# Mutating an antibody Fv against a Bacteroides gp53-like domain-containing protein

The target is a gp53-like domain-containing protein from Bacteroides.

Target sequence: MIHSFSYCLYKISSLGTTYAKSDFSNVGTKSLGQNGYYKFPDGLLIQWGKKTSGTYSGTIYFPSSFYDTNYSLHLTCNNGNTGNDSSWIANYTSVSSSSFGYNNKYQQAANAGSNTASFYWFAIGRWK

Starting heavy (HC) and light (LC) variable domains, each numbered sequentially: VH: EVKLLESGPGLVAPSESLSITCTISGFPLKYNDISWIRQPPGKGLEWLGVILASGNTDFNSLFKSRLSITRDNSKSQVFLEMDSLQTDDTAMYYCAKIYSGGSMDYWGQGTSVTVSS VL: EIVMTQSPKFMSTSIGDRVNITCKATQNVDDYVTWYQQKPGQSPQALIFLADRRATGVPARFTGSGSGTDFTLTINNVKSEDLADYFCLQGDDYPNTFGSGTKLEIK

Predicted structure:
């Protein structure tokens, strides 16, 4: 009885130094805000953000740099014109280990141009 | 170890051109963006421009007409060229490596450029 | 282009004090602000990036705050080694722009 209870307490207290906790509080380096990242110990890096200020084009710097340019980058534009047939697209134009370039475009029937809509972005790759 | 080193002419006559080389070691230049910054004596920092890993550039609007930035990944070098120098172009010139959040985590020691007759 | 208005230009303070340095952008830059420290005779060093994230090796007494247009660097418990010039930089849009700088002196 006493041996079993003390053994369980010992096992529980030692797991936090050897194994991942169930809430992952001791795993990797992370910042989980709107412009955030998660660096896993094995080298996986997941990053995300939102561009909220209106610009036709520009550069977004990652909160954490990737090891190289062999990451996957995804952008999704907010369609600010919900009452019309239109396509609103955020495109990447260039990449580096620390940044990506973008532009924002729309197409509605025969009309095309730039837009200032916000967009979300997501990137997955390695930090080492 | 990551290192950036600027090499320039030191003294330039008015109306002449400036060429500065940034030599890089300790990281692969081909994946990285590099900024140029200058600091006139006793004054603040002035952002000059950037060259992205793609080779795309962008410049401070005040200097855009007379600046050029190029890179040679095989030599691990980035080049700053500035035309039509005047005495107010006298400054310390830096190159820097861009990192997380657009911060510049490694700077060269700088090279001093004086423009005088 | 985005102008970064930094204040104060000069500050004299005592060891142990709390110092606030501010930068105000002429338009929304989200959280793309970096704070640099430049000690006499040295190249600048990043202290805070993305408005509130400390660079590696930066003491916890340095904190950054703000988003949008108003940003603050706070130095708590000022030490003699904090004698330096301090600069903000916006990285949201090219051309990137520095604040004019703050010279911090220790009494």
């Amino acid at each position: 009885m006493i041996h079993s209870f003390s053994y369980c307490l010992y096992k529980i207290s030692s797991l936090g130094t050897t194994y991942a906790k169930s809430d992952f509080s001791n795993v990797g380096t992370k910042s989980l805000g709107q412009n955030g990242y998660y660096k896993f110990p094995d080298g996986l890096l997941i990053q995300w953000g939102k561009k909220t200020s209106g610009t036709y084009s520009g550069t977004i710097y990652f909160p954490s740099s990737f090891y190289d340019t062999n990451y996957s980058l995804h952008l999704t534009c907010n369609n600010g014109n919900t009452g019309n047939d239109s396509s609103w697209i955020a495109n990447y134009t260039s990449v580096s280990s620390s940044s990506f370039g973008y532009n924002n475009k729309y197409q509605q029937a025969a009309n095309a141009g730039s837009n200032t809509a916000s967009f979300y972005w997501f990137a997955i790759g390695r930090w080492k | 170890e990551v290192k950036l080193l600027e090499s320039g002419p030191g003294l330039v006559a008015p109306s002449e051109s400036l060429s500065i080389t940034c030599t890089i070691s300790g990281f692969p230049l081909k994946y990285n963006d590099i900024s140029w910054i200058r600091q006139p004596p006793g004054k603040g920092l002035e952002w000059l421009g950037v060259i992205l890993a793609s080779g795309n550039t962008d410049f401070n609007s005040l200097f855009k007409s007379r600046l050029s930035i190029t890179r040679d990944n095989s030599k691990s070098q980035v080049f700053l060229e500035m035309d039509s120098l005047q005495t107010d172009d006298t400054a310390m010139y830096y190159c820097a490596k861009i990192y997380s959040g657009g911060s510049m985590d490694y700077w060269g020691q700088g090279t001093s450029v004086t423009v005088s007759s | 282009e985005i102008v970064m208005t930094q204040s104060p230009k000069f500050m004299s303070t005592s060891i142990g004090d709390r110092v606030n340095i501010t930068c105000k952008a002429t338009q929304n830059v989200d959280d793309y602000v970096t704070w640099y420290q430049q000690k006499p005779g040295q190249s600048p060093q990043a202290l805070i990036f993305l408005a509130d994230r400390r660079a590696t090796g930066v003491p916890a007494r340095f904190t950054g705050s703000g988003s949008g247009t108003d940003f603050t660097l706070t130095i708590n418990n000022v030490k003699s080694e904090d004698l330096a010039d301090y600069f903000c930089l916006q990285g949201d849009d090219y051309p990137n722009t520095f604040g004019s700088g703050t010279k911090l002196e220790i009494k």

Nothing here is measured in the laboratory; all structures and effects on binding are computed predictions.

## Trial 1: LC N28I

LC N28, in CDR-L1, only grazes target T52 and S53. Next to the starting design, which serves as the reference, the N28I variant is predicted to bind about equally well.

Isoleucine finds no lasting contact, so this position probably contributes little with either side chain. The mutation is not kept.

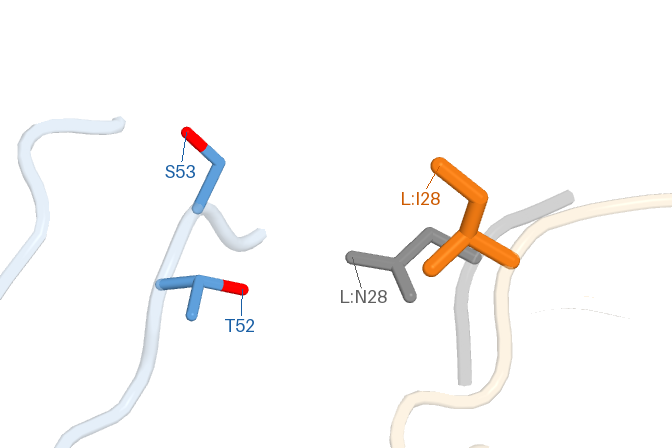
LC N28I near target T52 and S53, with the old side chain gray, the new one orange and target residues blue. In every panel, a dashed line is a polar contact in that particular model; the text follows the consensus of the predictions, so the two can differ.

## Trial 2: HC N32P and HC S54D

HC N32, in CDR-H1, hydrogen-bonds to target S97, while HC S54, in CDR-H2, brushes target S94. After both mutations, the predicted affinity is far lower.

The variant has no reliable modelled pose and is dropped. Proline removes the hydrogen-bonding amide and constrains the backbone, while aspartate adds a charge that may lack a partner. Either could be responsible.

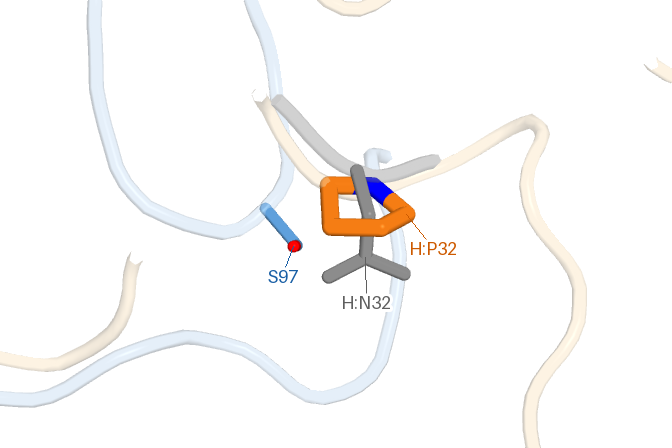
HC N32P beside target S97.

## Trial 3: HC L52F and LC R53K

HC L52, in CDR-H2, lies just within reach of target T59 and S99. LC R53, in CDR-L2, hydrogen-bonds to the backbone of target N35. The computed verdict on the pair is neutral.

HC F52 rests against target T59, and LC K53 packs against and hydrogen-bonds to target S31. Elsewhere, LC Y32 gains target N35 and LC N96 bonds to target Y61, but LC D30 loses target T52. These exchanges may cancel out, and the reference stands.

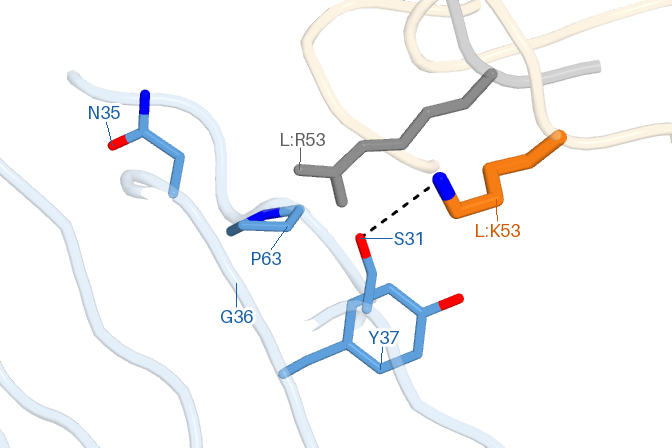
LC R53K among target S31, N35, Y37 and P63.

## Trial 4: HC Y99Q and HC S100V

In CDR-H3, HC Y99 lies against target S65 and HC S100 hydrogen-bonds to the backbone of target P63. With Y99Q and S100V installed, the Fv is expected to be a far inferior binder.

No dependable pose emerges, and the pair is discarded. Glutamine gives up a flat packing surface and valine gives up a hydroxyl, both facing the same target loop. Their effects cannot be separated.

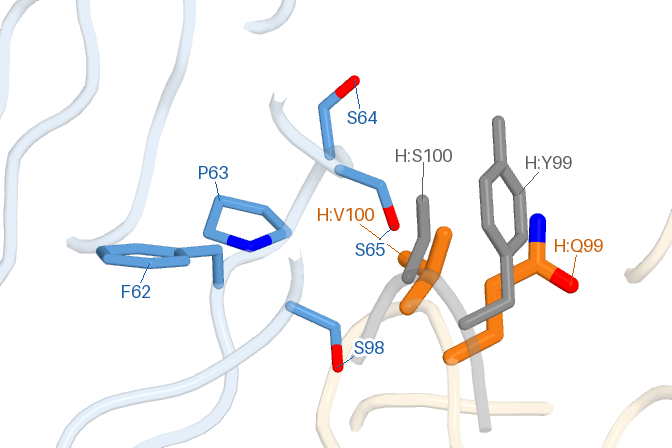
HC Y99Q and S100V alongside target F62 to S65 and S98.

## Trial 5: HC G102L

HC G102, in CDR-H3, makes only glancing contact with target Y61. In the model, variant G102L behaves as a severely compromised binder.

Its placement on the target is uncertain, so glycine stays. Leucine may not fit here, or the loop may need backbone angles that favor glycine. A residue with little contact can still matter.

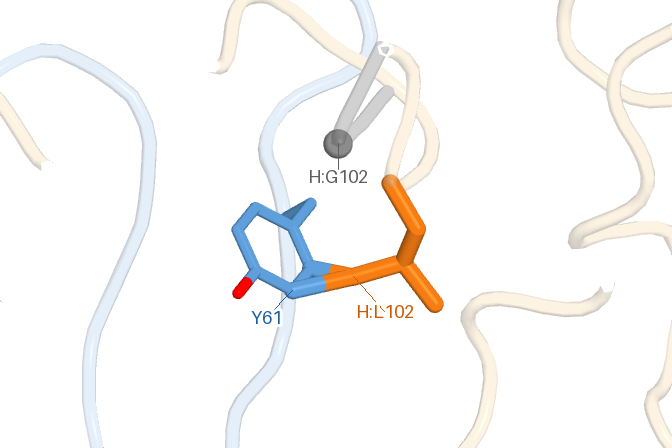
HC G102L near target Y61.

## Trial 6: HC A53L and LC D93T

HC A53, in CDR-H2, sits against target S96, whereas LC D93, in CDR-L3, has no consistent target partner. Next to the reference, this variant is predicted to bind far worse.

Neither mutation is kept, and there is no trustworthy pose to inspect. Leucine could crowd a spot that suits a methyl group, although the lost LC charge may also matter.

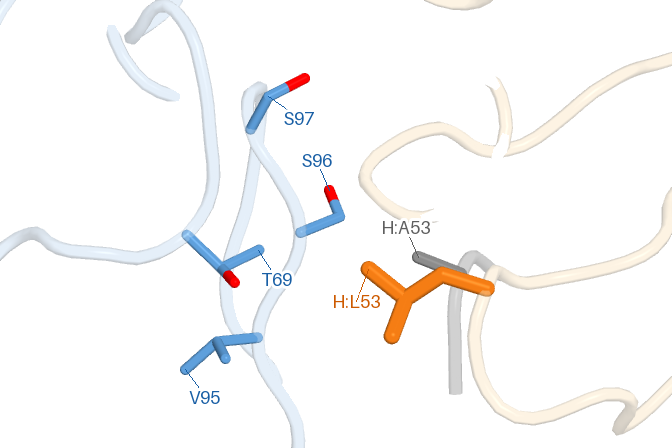
HC A53L facing target T69, V95, S96 and S97.

## Trial 7: LC Y32K

LC Y32, in CDR-L1, packs against target Y61 and hydrogen-bonds to its backbone. After Y32K, the computed affinity is much lower.

The complex cannot be modelled with confidence. A flexible, charged lysine is probably a poor substitute for an aromatic ring on this surface, and tyrosine stays.

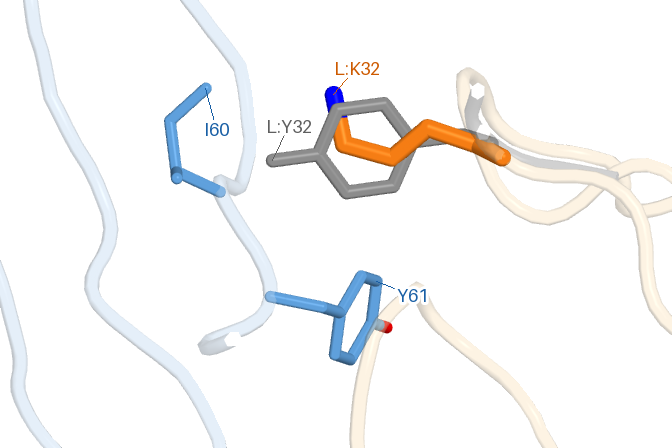
LC Y32K beside target I60 and Y61.

## Trial 8: HC G101T

HC G101, in CDR-H3, forms a backbone-to-backbone hydrogen bond with target F62. The predicted verdict on G101T is a large loss.

The variant finds no convincing pose and is set aside. Backbone pairing requires a close approach, which the branched threonine side chain plausibly obstructs.

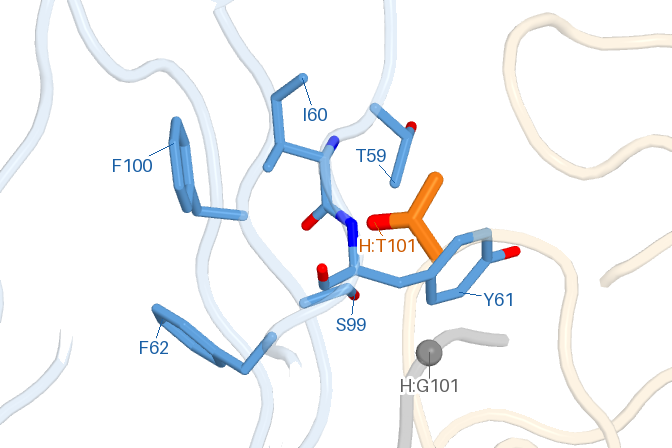
HC G101T laid onto the earlier design's pose, near target T59 to F62, S99 and F100.

## Trial 9: LC D30L

LC D30, in CDR-L1, hydrogen-bonds to target T52. With D30L installed, the Fv is expected to be a roughly equivalent binder.

Leucine settles against target N35 instead. LC R53 switches its hydrogen bond from that residue's backbone to target Y37, and LC D92 loses its salt bridge with target K51. New packing may offset the lost polar contacts. The starting design remains the reference.

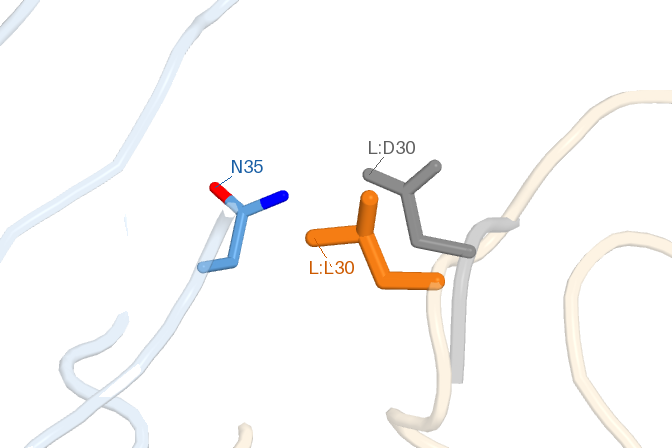
LC D30L near target N35, with the old binder laid onto the new pose.

## Trial 10: HC Y31D and LC Y94D

HC Y31, in CDR-H1, packs against target D68 and T69 and uses its backbone to hydrogen-bond to target S97. LC Y94, in CDR-L3, leans on target T59 and hydrogen-bonds to target Y61. The double variant behaves as an improved binder in the model and becomes the reference.

HC D31 keeps T69 and the S97 bonds, which need no particular side chain, but loses D68. LC D94 has no stable target contact. Target S98 now bonds to the backbone of HC I98 in place of HC D33. The contacts do not readily explain the gain, and neither mutation can take sole credit.

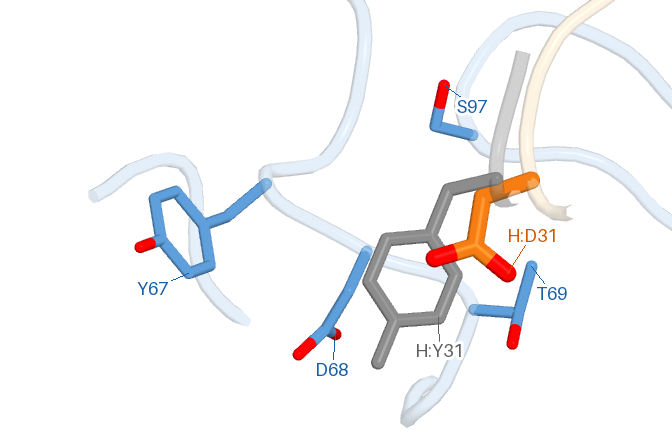
HC Y31D beside target Y67, D68, T69 and S97.

## Trial 11: HC D31Y and HC S100T

HC D31 touches target T69 and S97. In this reference, HC S100 hydrogen-bonds with target S65. Next to the reference, the variant with D31Y and S100T is predicted to bind worse.

The restored tyrosine regains target D68, and LC D94 picks up a bond to target Y61. HC T100, however, trades the S65 bonds for packing against target P63. Both branched replacements for HC S100 appear in losing variants, suggesting that serine fits best, but each comes with another mutation. HC D31 and S100 stay.

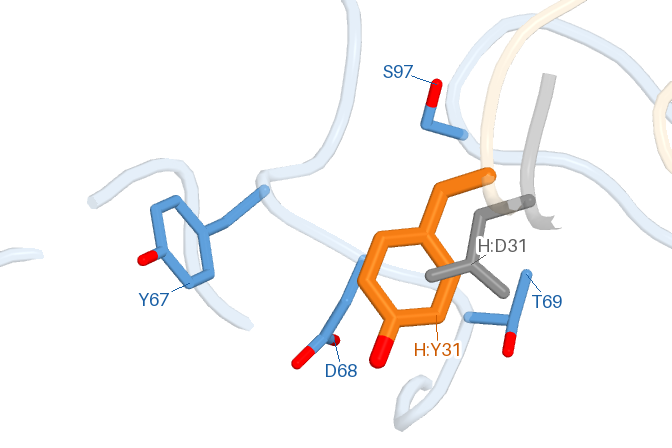
HC D31Y beside target Y67, D68, T69 and S97.

## Trial 12: LC D31I and LC Y32F

In CDR-L1, LC D31 skims target N35, while LC Y32 packs against target Y61 and bonds to its backbone. After D31I and Y32F, the predicted affinity is higher, and this variant becomes the reference.

LC I31 lightly touches target S31 and N35, and LC F32 packs against target N35 and P63. LC D30 also meets N35, LC L50 reaches target Y37, and LC D93 forms a salt bridge with target K51. HC S100 loses its bonds to target S65.

A less polar CDR-L1 may suit this patch, though the mutations share the credit. Together with Y32K, the result suggests that the ring at LC 32 matters more than the hydroxyl.

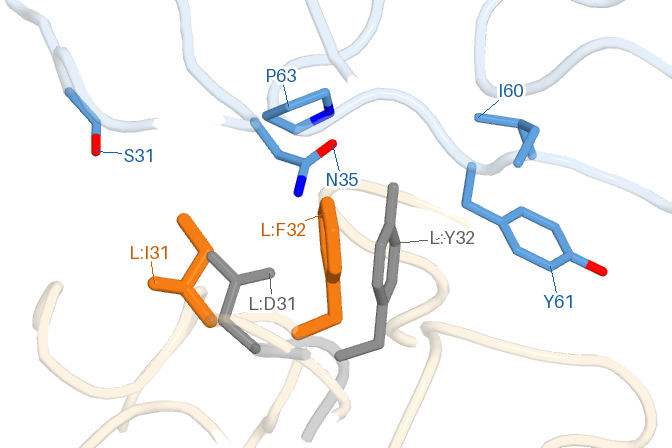
LC D31I and Y32F among target S31, N35, Y61 and P63.

## Trial 13: HC Y99F

HC Y99 still rests against target S65. The computed verdict on Y99F is essentially neutral.

Phenylalanine makes the same contact, so the hydroxyl seems dispensable. This fits the idea that trial 4 removed a useful ring, without proving it. The reference keeps tyrosine.

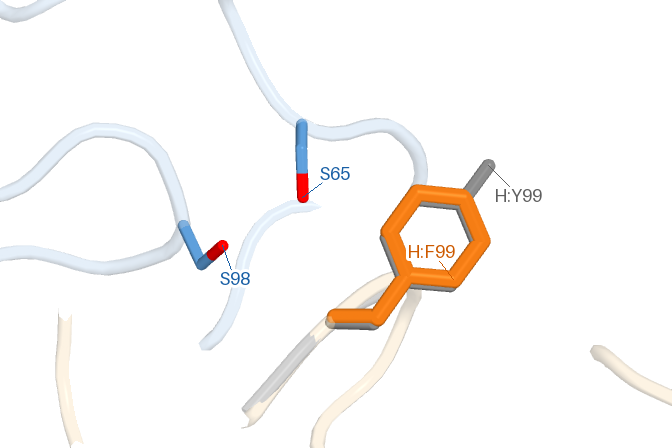
HC Y99F near target S65 and S98.

## Trial 14: HC L52F

HC L52 now packs against target T59. With L52F installed, the Fv is expected to be a superior binder, and the mutation is kept.

The ring spans target T59 and Y61, neighbors on one face of a strand. LC D94 also packs against and hydrogen-bonds to Y61, while LC D30 leaves target N35. Fuller coverage of Y61 is the likely benefit. In trial 3, the same phenylalanine packs only against T59 and the variant is neutral, so either LC R53K masks its effect or it depends on the mutations adopted since.

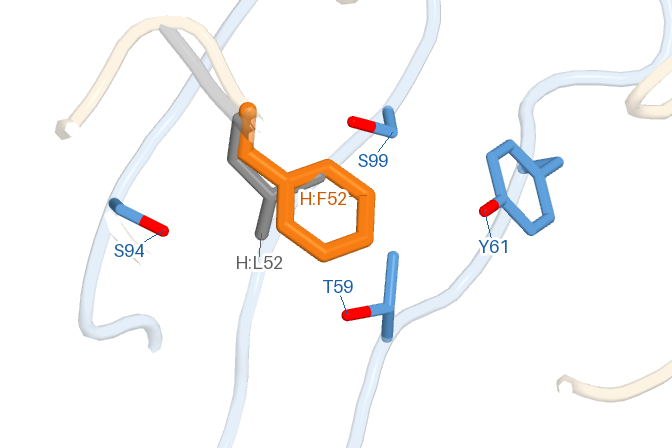
HC L52F facing target T59, Y61, S94 and S99.

## What the target wants from a binder

The best design carries HC Y31D and L52F with LC D31I, Y32F and Y94D. It is predicted to bind far better than the starting design, with moderate confidence in the modelled interface.

Its sequence: VH: EVKLLESGPGLVAPSESLSITCTISGFPLKDNDISWIRQPPGKGLEWLGVIFASGNTDFNSLFKSRLSITRDNSKSQVFLEMDSLQTDDTAMYYCAKIYSGGSMDYWGQGTSVTVSS VL: EIVMTQSPKFMSTSIGDRVNITCKATQNVDIFVTWYQQKPGQSPQALIFLADRRATGVPARFTGSGSGTDFTLTINNVKSEDLADYFCLQGDDDPNTFGSGTKLEIK

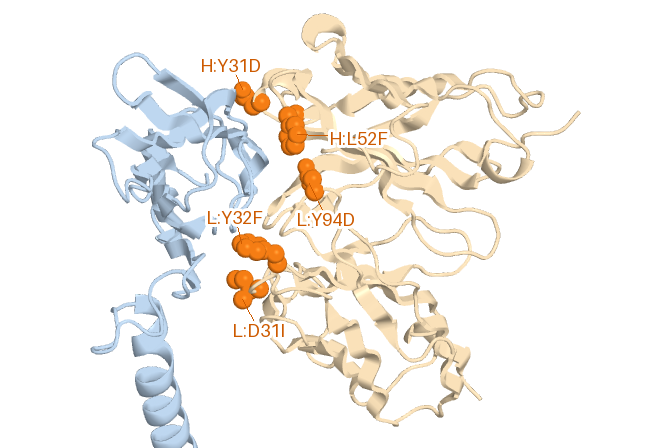
The final complex, with the target pale blue, the binder pale orange and side chains that differ from the start as orange spheres.

The predictions favor aromatic and nonpolar packing around target T59, Y61, P63, N35 and Y37, supplied by HC F52 and I98 and LC F32 and L50. LC D94 adds a hydrogen bond to Y61, and LC R53 bonds to the backbone of target K30. Against target S65, either tyrosine or phenylalanine serves at HC 99.

They also favor small residues where the backbones meet: glycine at HC 101, which pairs with target F62, glycine at HC 102, and probably serine at HC 100, which bonds to target P63 and S65. The serine-rich target segment S96 to S99 takes hydrogen bonds from HC D33 and the backbones of HC D31 and I98, with the small HC A53 packed alongside.

The clearest things to avoid are enlarging the CDR-H3 glycines and putting lysine at LC 32. HC N32P, S54D, Y99Q, S100V, S100T and A53L, along with LC D93T, are suspect but appear only in pairs. The nonpolar substitutions at LC 28 and 30 make little predicted difference.